Biochemist: The target is aspartate carbamoyltransferase from Pseudomonas: MPFSLAATTHVFTKTAEGGIQQVVAKQPADAAQVQWVRQHLQDIRERFLKGDFSGPAHIHGQDMPGLADLKAAKPGQMAITYKDIEGGAELAFKTSDPALVAALHQWFDAQLSDHGKDAMEGDAHHSEMMNK

The starting minibinder is: SMSEAEIEEAIEELISIYKRGQRELFFKRLRRLRRRAKRSGSYNDVLNIAMRRHDEAKEAGDEEATEALREILQIFLQ

Folding the sequences together gives this model.
């Protein structure tokens, strides 16, 4: 079986002030998998707010495009909020710095490439539909 | 496909590597397990067994095993 059997689906939505990452368990009726997705995104948020972007590097084995600029952000330049969504969780990234927005978008594009069919690009209207 | 015993053995080896502080080796072997699990159709089996083992480690107060299993689960949830 190809890698399409990954446990989650990712949606990356670019916004004018940043972006939204949504992760949904492919078996959303499995409460344990949903809870682990939610814990995963909470952990990512905490690490990113401390400037720790090592998680993506461990998964892919090297730095991704845009990540160096995100690592260079000063404390408070990027707001990252978490919320539960149906079957998973969401991180919302917001900044007033256009260079950081561009870096985040580059990083989202790299994630879309790396995840293949387990990820998709969203828009603001699509993202609202997944926030139930 | 990987048997439950093979999966359990791989996970315990990863925990042991983590406890020895060999973080680079841990992630290298973890990525290998992920690839093997995908190839063999055992991805969801590894995920479920790792979740169960995490609960056991947490109940036993084994903090280092709990940390290792969190890293394992994070890679399998990507």

Structural biologist: Every structure and binding outcome here is predicted from a modeled interface, not measured.

Biochemist: What does R70A+F76Y do? In the binder's fourth helix, Arg70 forms a salt bridge with target Asp43, and Phe76 grazes target Ala7.

Structural biologist: It gives a predicted loss against the starting design, with no reliable pose. Alanine cannot keep the salt bridge, which may matter, but either mutation could be responsible.

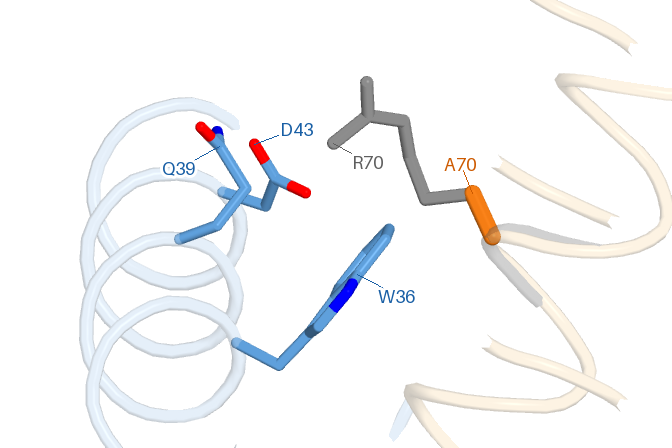
R70A, laid onto the earlier pose near target Trp36, Gln39 and Asp43, with the old side chain gray, the new one orange and target residues blue. Only one of the repeated predictions is pictured each time, with dashes for its possible hydrogen bonds; only those that persist from model to model count as bonds in the text.

Biochemist: And L47Y? Leu47, in the binder's third helix, rests against target Gln33.

Structural biologist: The calculation disfavors it and cannot place the binder with confidence. The aromatic ring may be too bulky here.

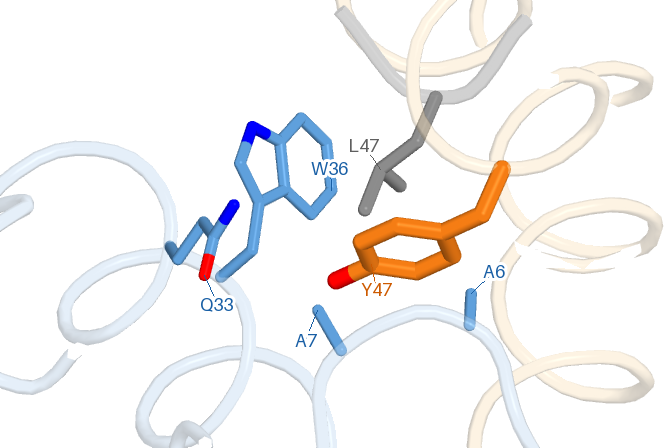
L47Y with target Ala6, Ala7, Gln33 and Trp36.

Biochemist: What about L73I, where the fourth helix leans on target Trp36?

Structural biologist: That is a predicted gain, and it becomes the working design. Ile73 still meets Trp36, binder Arg70 joins it there, and binder Arg31 reaches target Gly61. Branching closer to the backbone may fit the tryptophan better.

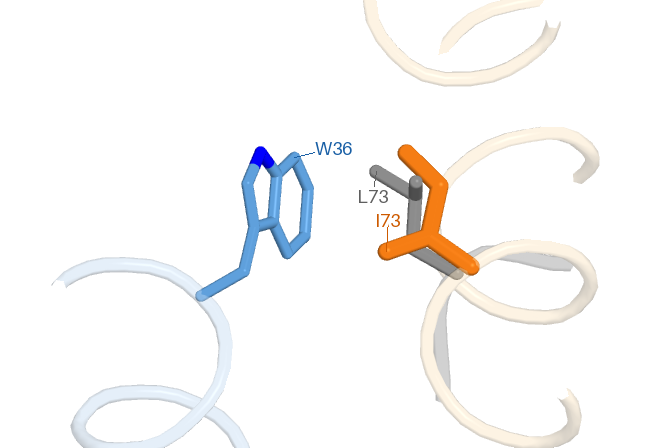
L73I with target Trp36.

Biochemist: In R34L+N44H, Arg34 of the binder's second helix hydrogen-bonds to the backbone of target Ile59, and Asn44 of the third to target Gln33.

Structural biologist: The pair scores below the working design, and no trustworthy pose emerges. Disrupting those hydrogen bonds is a plausible cause, though the mutations cannot be separated.

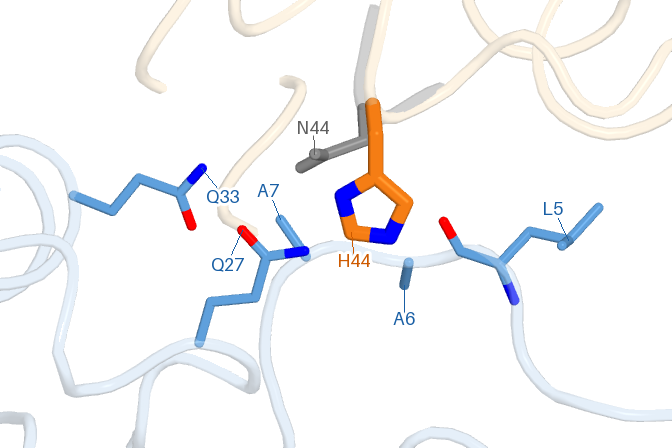
N44H with target residues including Ala6, Gln27 and Gln33.

Biochemist: How does F27W fare? Phe27, in the second helix, lies against target His58.

Structural biologist: It is expected to enhance affinity and is carried forward. Trp27 keeps that contact, probably offering the histidine a broader aromatic face. The gain comes despite binder Arg70 now sitting near the like charge of target Arg47.

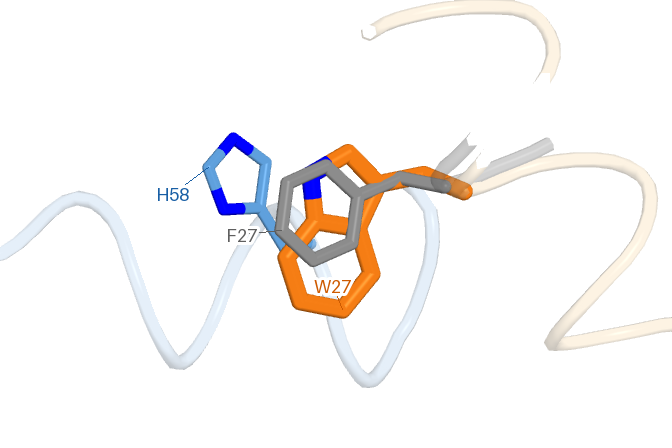
F27W with target His58.

Biochemist: And Q74Y? Gln74, in the fourth helix, touches target His40 and hydrogen-bonds to target Asp43.

Structural biologist: The predicted loss is large. Tyr74 contacts target His40 and Arg47 but drops the hydrogen bond. The binder shifts, gaining a salt bridge from its Arg34 to target Asp114 while losing contacts with target Ala7, Ala32 and Gly61. The ring seems a poor substitute for the amide.

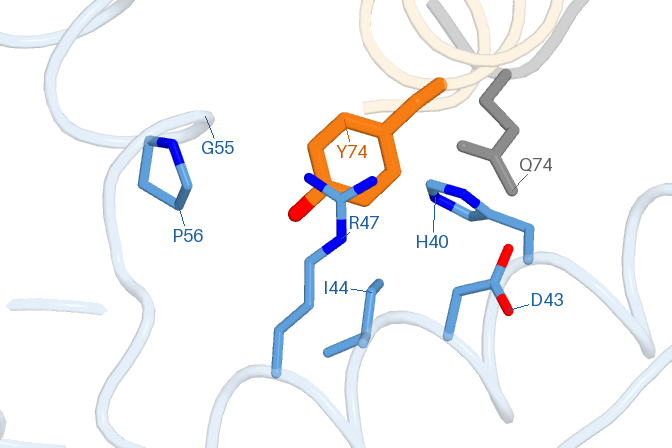
Q74Y with target residues including His40, Asp43 and Arg47.

Biochemist: What of R31G+Y43H? Arg31, in the second helix, hydrogen-bonds to the backbone of target His58 and lies along Ile59, His60 and Gly61. Tyr43, in the third, covers target Leu5, Ala6 and Ala7.

Structural biologist: This design is expected to reduce affinity. Gly31 only brushes Ile59, and His43 finds no stable partner. The pose moves, forming some new contacts but pulling binder Gln78 off target His40 and Ile59. Losing the arginine's reach may contribute, though neither mutation is isolated.

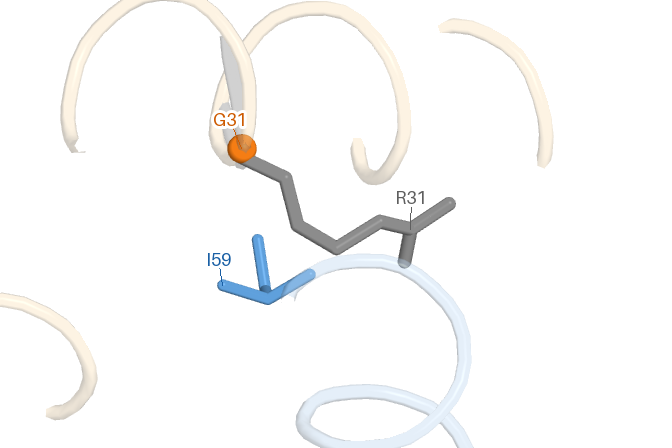
R31G near target Ile59, with the old binder laid onto the new pose.

Biochemist: R31Q+Q74N changes that same arginine, plus the glutamine that meets target His40 and Asp43.

Structural biologist: It is disfavored by the calculation. Gln31 keeps the hydrogen bond to target His58 but not the packing along Ile59 to Gly61. Asn74 hydrogen-bonds to His40 instead of Asp43. Both side chains may be too short, but their effects are entangled.

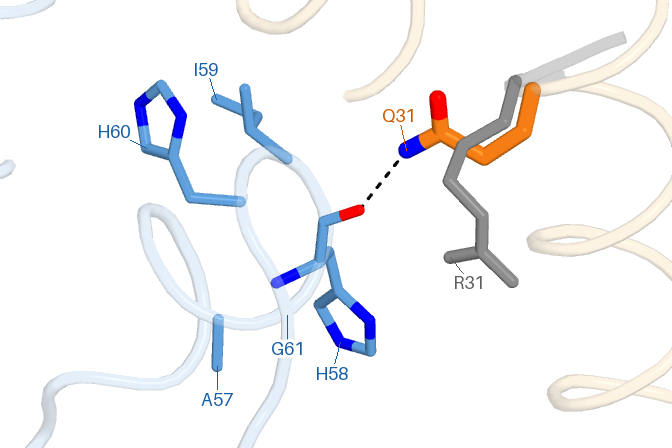
R31Q with target Ala57 through Gly61.

Biochemist: What happens with I73S, at the isoleucine against target Trp36?

Structural biologist: It scores below the working design. Ser73 still touches Trp36, while binder Tyr43 loses target Ala7. A small polar side chain probably covers the indole poorly.

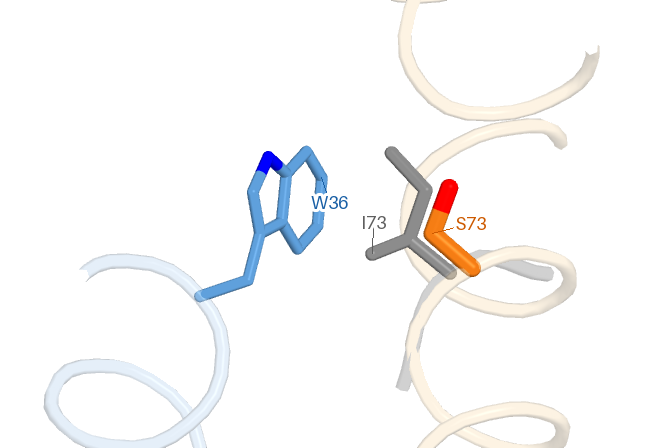
I73S with target Trp36.

Biochemist: And K38R+Q78S? Lys38, in the second helix, skims target Phe3. The binder's terminal Gln78 hydrogen-bonds to target His40, bonds through backbone to His10, and touches Ile59.

Structural biologist: The calculation favors the pair, so both stay. Arg38 grazes target Leu5, and Ser78 keeps His40 and Ile59 but not His10. Binder Arg70 no longer crowds target Arg47, which might ease repulsion, but neither mutation can take sole credit.

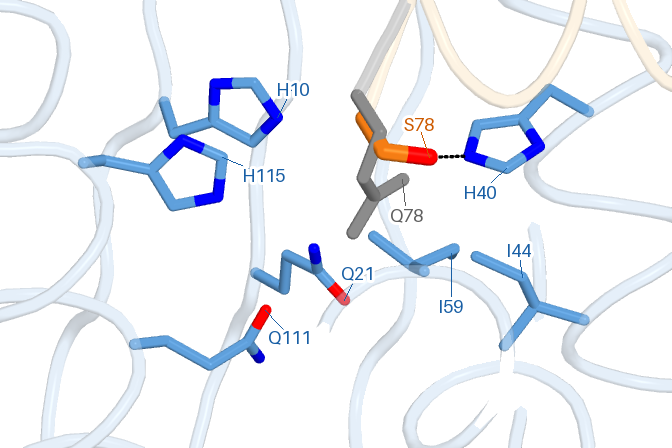
Q78S with target residues including His10, His40 and Ile59.

Biochemist: How does Q74Y do on this background, where Gln74 still engages target His40 and Asp43?

Structural biologist: It scores far below the working design. Tyr74 meets target His40, Ile44 and Arg47, again without the Asp43 bond. Contacts form elsewhere, but binder Leu47 leaves target Gln33 and binder Arg70 leaves target Trp36, suggesting that the ring unsettles the packing.

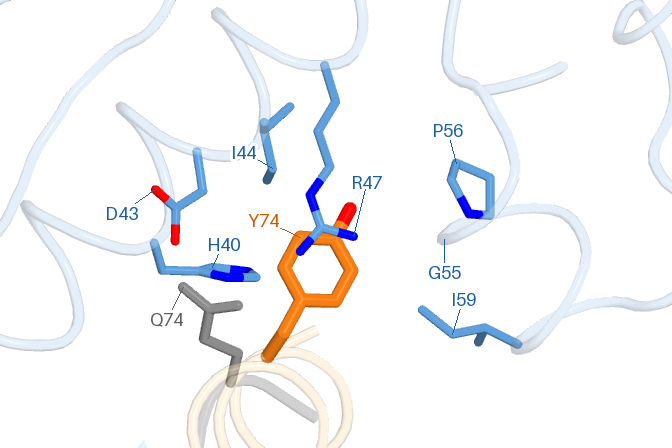
Q74Y with target residues including His40, Asp43, Ile44 and Arg47.

Biochemist: What about I75A? Ile75, in the fourth helix, sits against target Ile59.

Structural biologist: The prediction is essentially unchanged, so Ile75 stays. Ala75 still touches Ile59. Binder Arg34 and Arg38 gain salt bridges to target Asp114, perhaps offsetting contacts lost by binder Leu77 and Ser78.

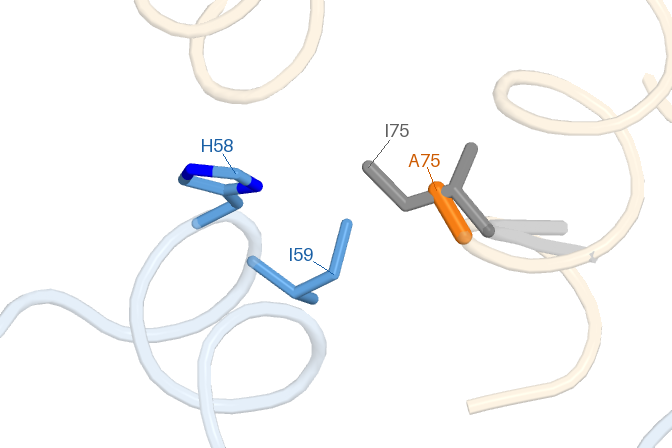
I75A with target His58 and Ile59.

Biochemist: And Y43A, at the tyrosine over target Leu5, Ala6 and Ala7?

Structural biologist: A predicted gain makes this the working design. Ala43 touches only Ala6, but binder Arg38 now rests on Leu5, and binder Leu77 gains a backbone hydrogen bond to target His10. Removing the ring may let the target's N-terminal stretch settle closer.

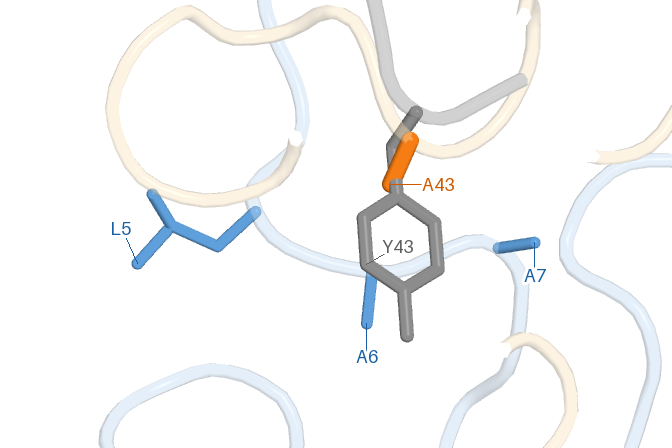
Y43A with target Leu5, Ala6 and Ala7.

Biochemist: With Ala43 in place, what does Q74Y do to the glutamine's site at target His40 and Asp43?

Structural biologist: It is expected to reduce affinity. Tyr74 lies against target His40, Gly55 and Ile59, and binder Leu47 picks up target Ala7. Every Tyr74 design lacks this position's hydrogen bond to Asp43, a likely common cause.

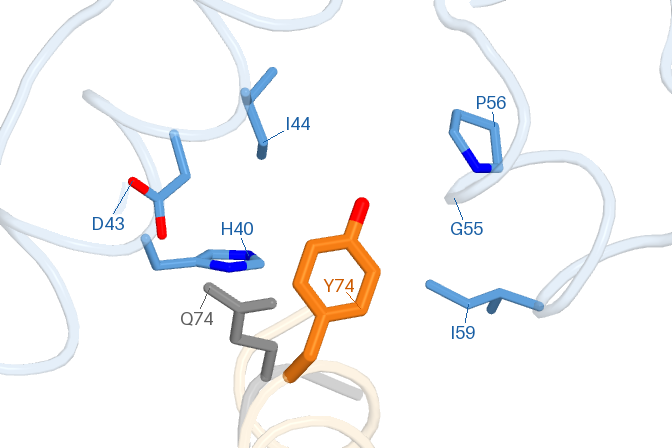
Q74Y with target residues including His40, Asp43, Gly55 and Ile59.

Biochemist: What about M51L? Met51, in the third helix, spans target Ala32, Gln33 and Trp36.

Structural biologist: The calculation strongly disfavors it. Leu51 retains only Trp36. Methionine's longer, flexible chain probably reaches along the target helix in a way that branched leucine cannot.

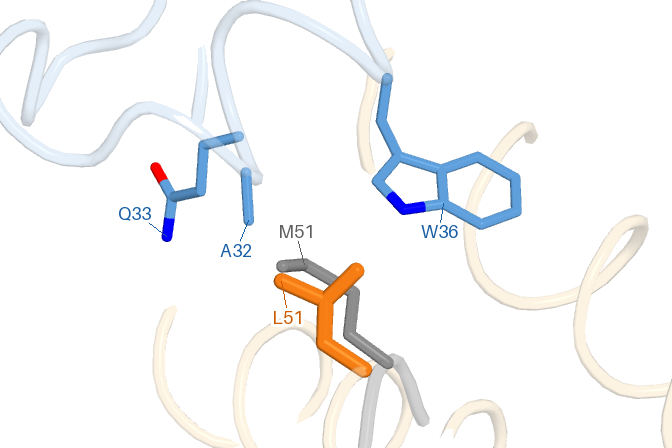
M51L with target Ala32, Gln33 and Trp36.

Biochemist: And I73M, replacing the isoleucine beside target Trp36?

Structural biologist: That brings a predicted loss. Met73 keeps Trp36, but binder Leu77 loses its backbone bond to target His10. Since leucine and serine also trail isoleucine, shape seems to matter along with hydrophobicity.

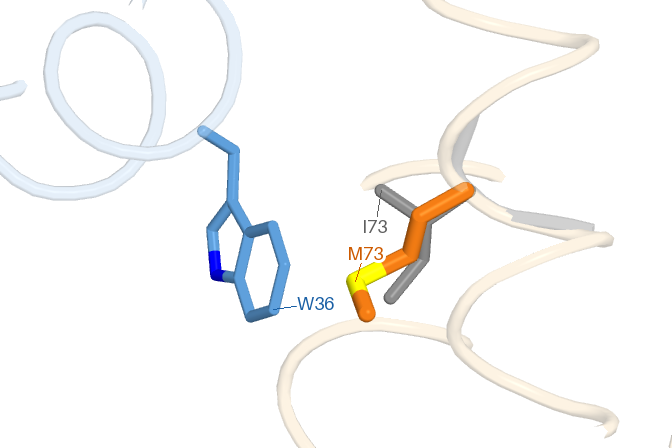
I73M with target Trp36.

Biochemist: How about L47K, at the binder leucine resting on target Gln33?

Structural biologist: It scores below the working design. Lys47 touches target Ala7 and Gln33 and hydrogen-bonds to the latter, but binder Asn44 and Asn48 lose their own bonds to Gln33, and binder Arg38 leaves target Leu5. Lysine seems to compete with its neighbors, where leucine fits without disturbing them.

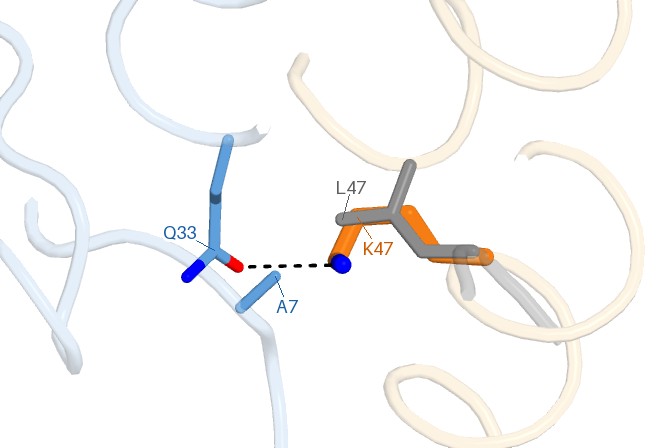
L47K with target Ala7 and Gln33.

Biochemist: And F76L? Phe76, in the fourth helix, makes only glancing contact with target Ala7.

Structural biologist: It is expected to enhance affinity and is kept. Leu76 is just as peripheral, and binder Arg38 loses target Leu5, so the contacts do not explain the gain.

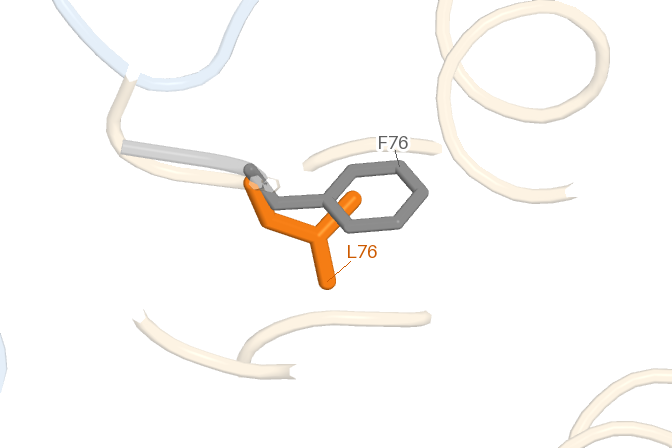
F76L, with no target residue close enough to be drawn.

Biochemist: Which design is best overall?

Structural biologist: The one carrying F27W+K38R+Y43A+L73I+F76L+Q78S. It scores far above the start, with a confidently predicted interface. Its sequence is: SMSEAEIEEAIEELISIYKRGQRELFWKRLRRLRRRARRSGSANDVLNIAMRRHDEAKEAGDEEATEALREIIQILLS

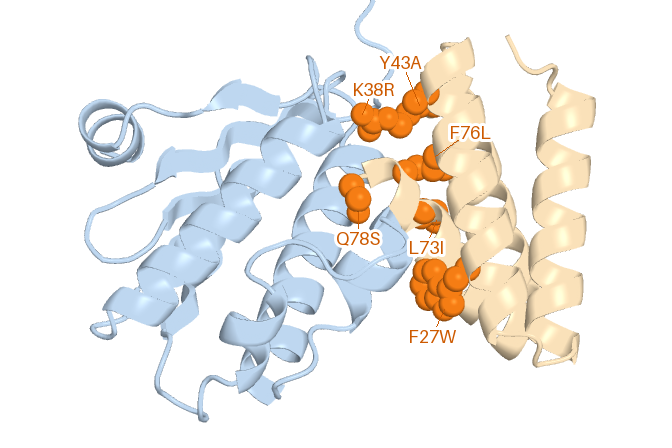
The final complex, with the target pale blue, the binder pale orange and side chains that differ from the start as orange spheres.

Biochemist: So what does this target want from a binder?

Structural biologist: The predictions favor hydrophobic cover for the target helix bearing Gln33, Trp36 and His40. On the binder, that means a long, flexible Met51, a compact Ile73, and leucines at 47 and 77. Polar partners surround them: binder Asn44 and Asn48 for target Gln33, binder Gln74 and Arg70 for target Asp43, binder Glu71 for target Arg47, and binder Ser78 for target His40. Several of these rest on modeled contacts or paired mutations alone.

Along target His58 to Gly61, the predictions favor a broad aromatic at binder position 27 and, less certainly, a long arginine at 31. Binder Arg34 and Arg38 pair with target Asp114 and Asp118. Near the target's N-terminus, binder positions 43 and 76 do better with alanine and leucine than with their original rings, while 75 tolerates alanine.

The calculation argues against tyrosine or lysine at binder position 47, serine or methionine at 73 and, most strongly, leucine at 51 or tyrosine at 74.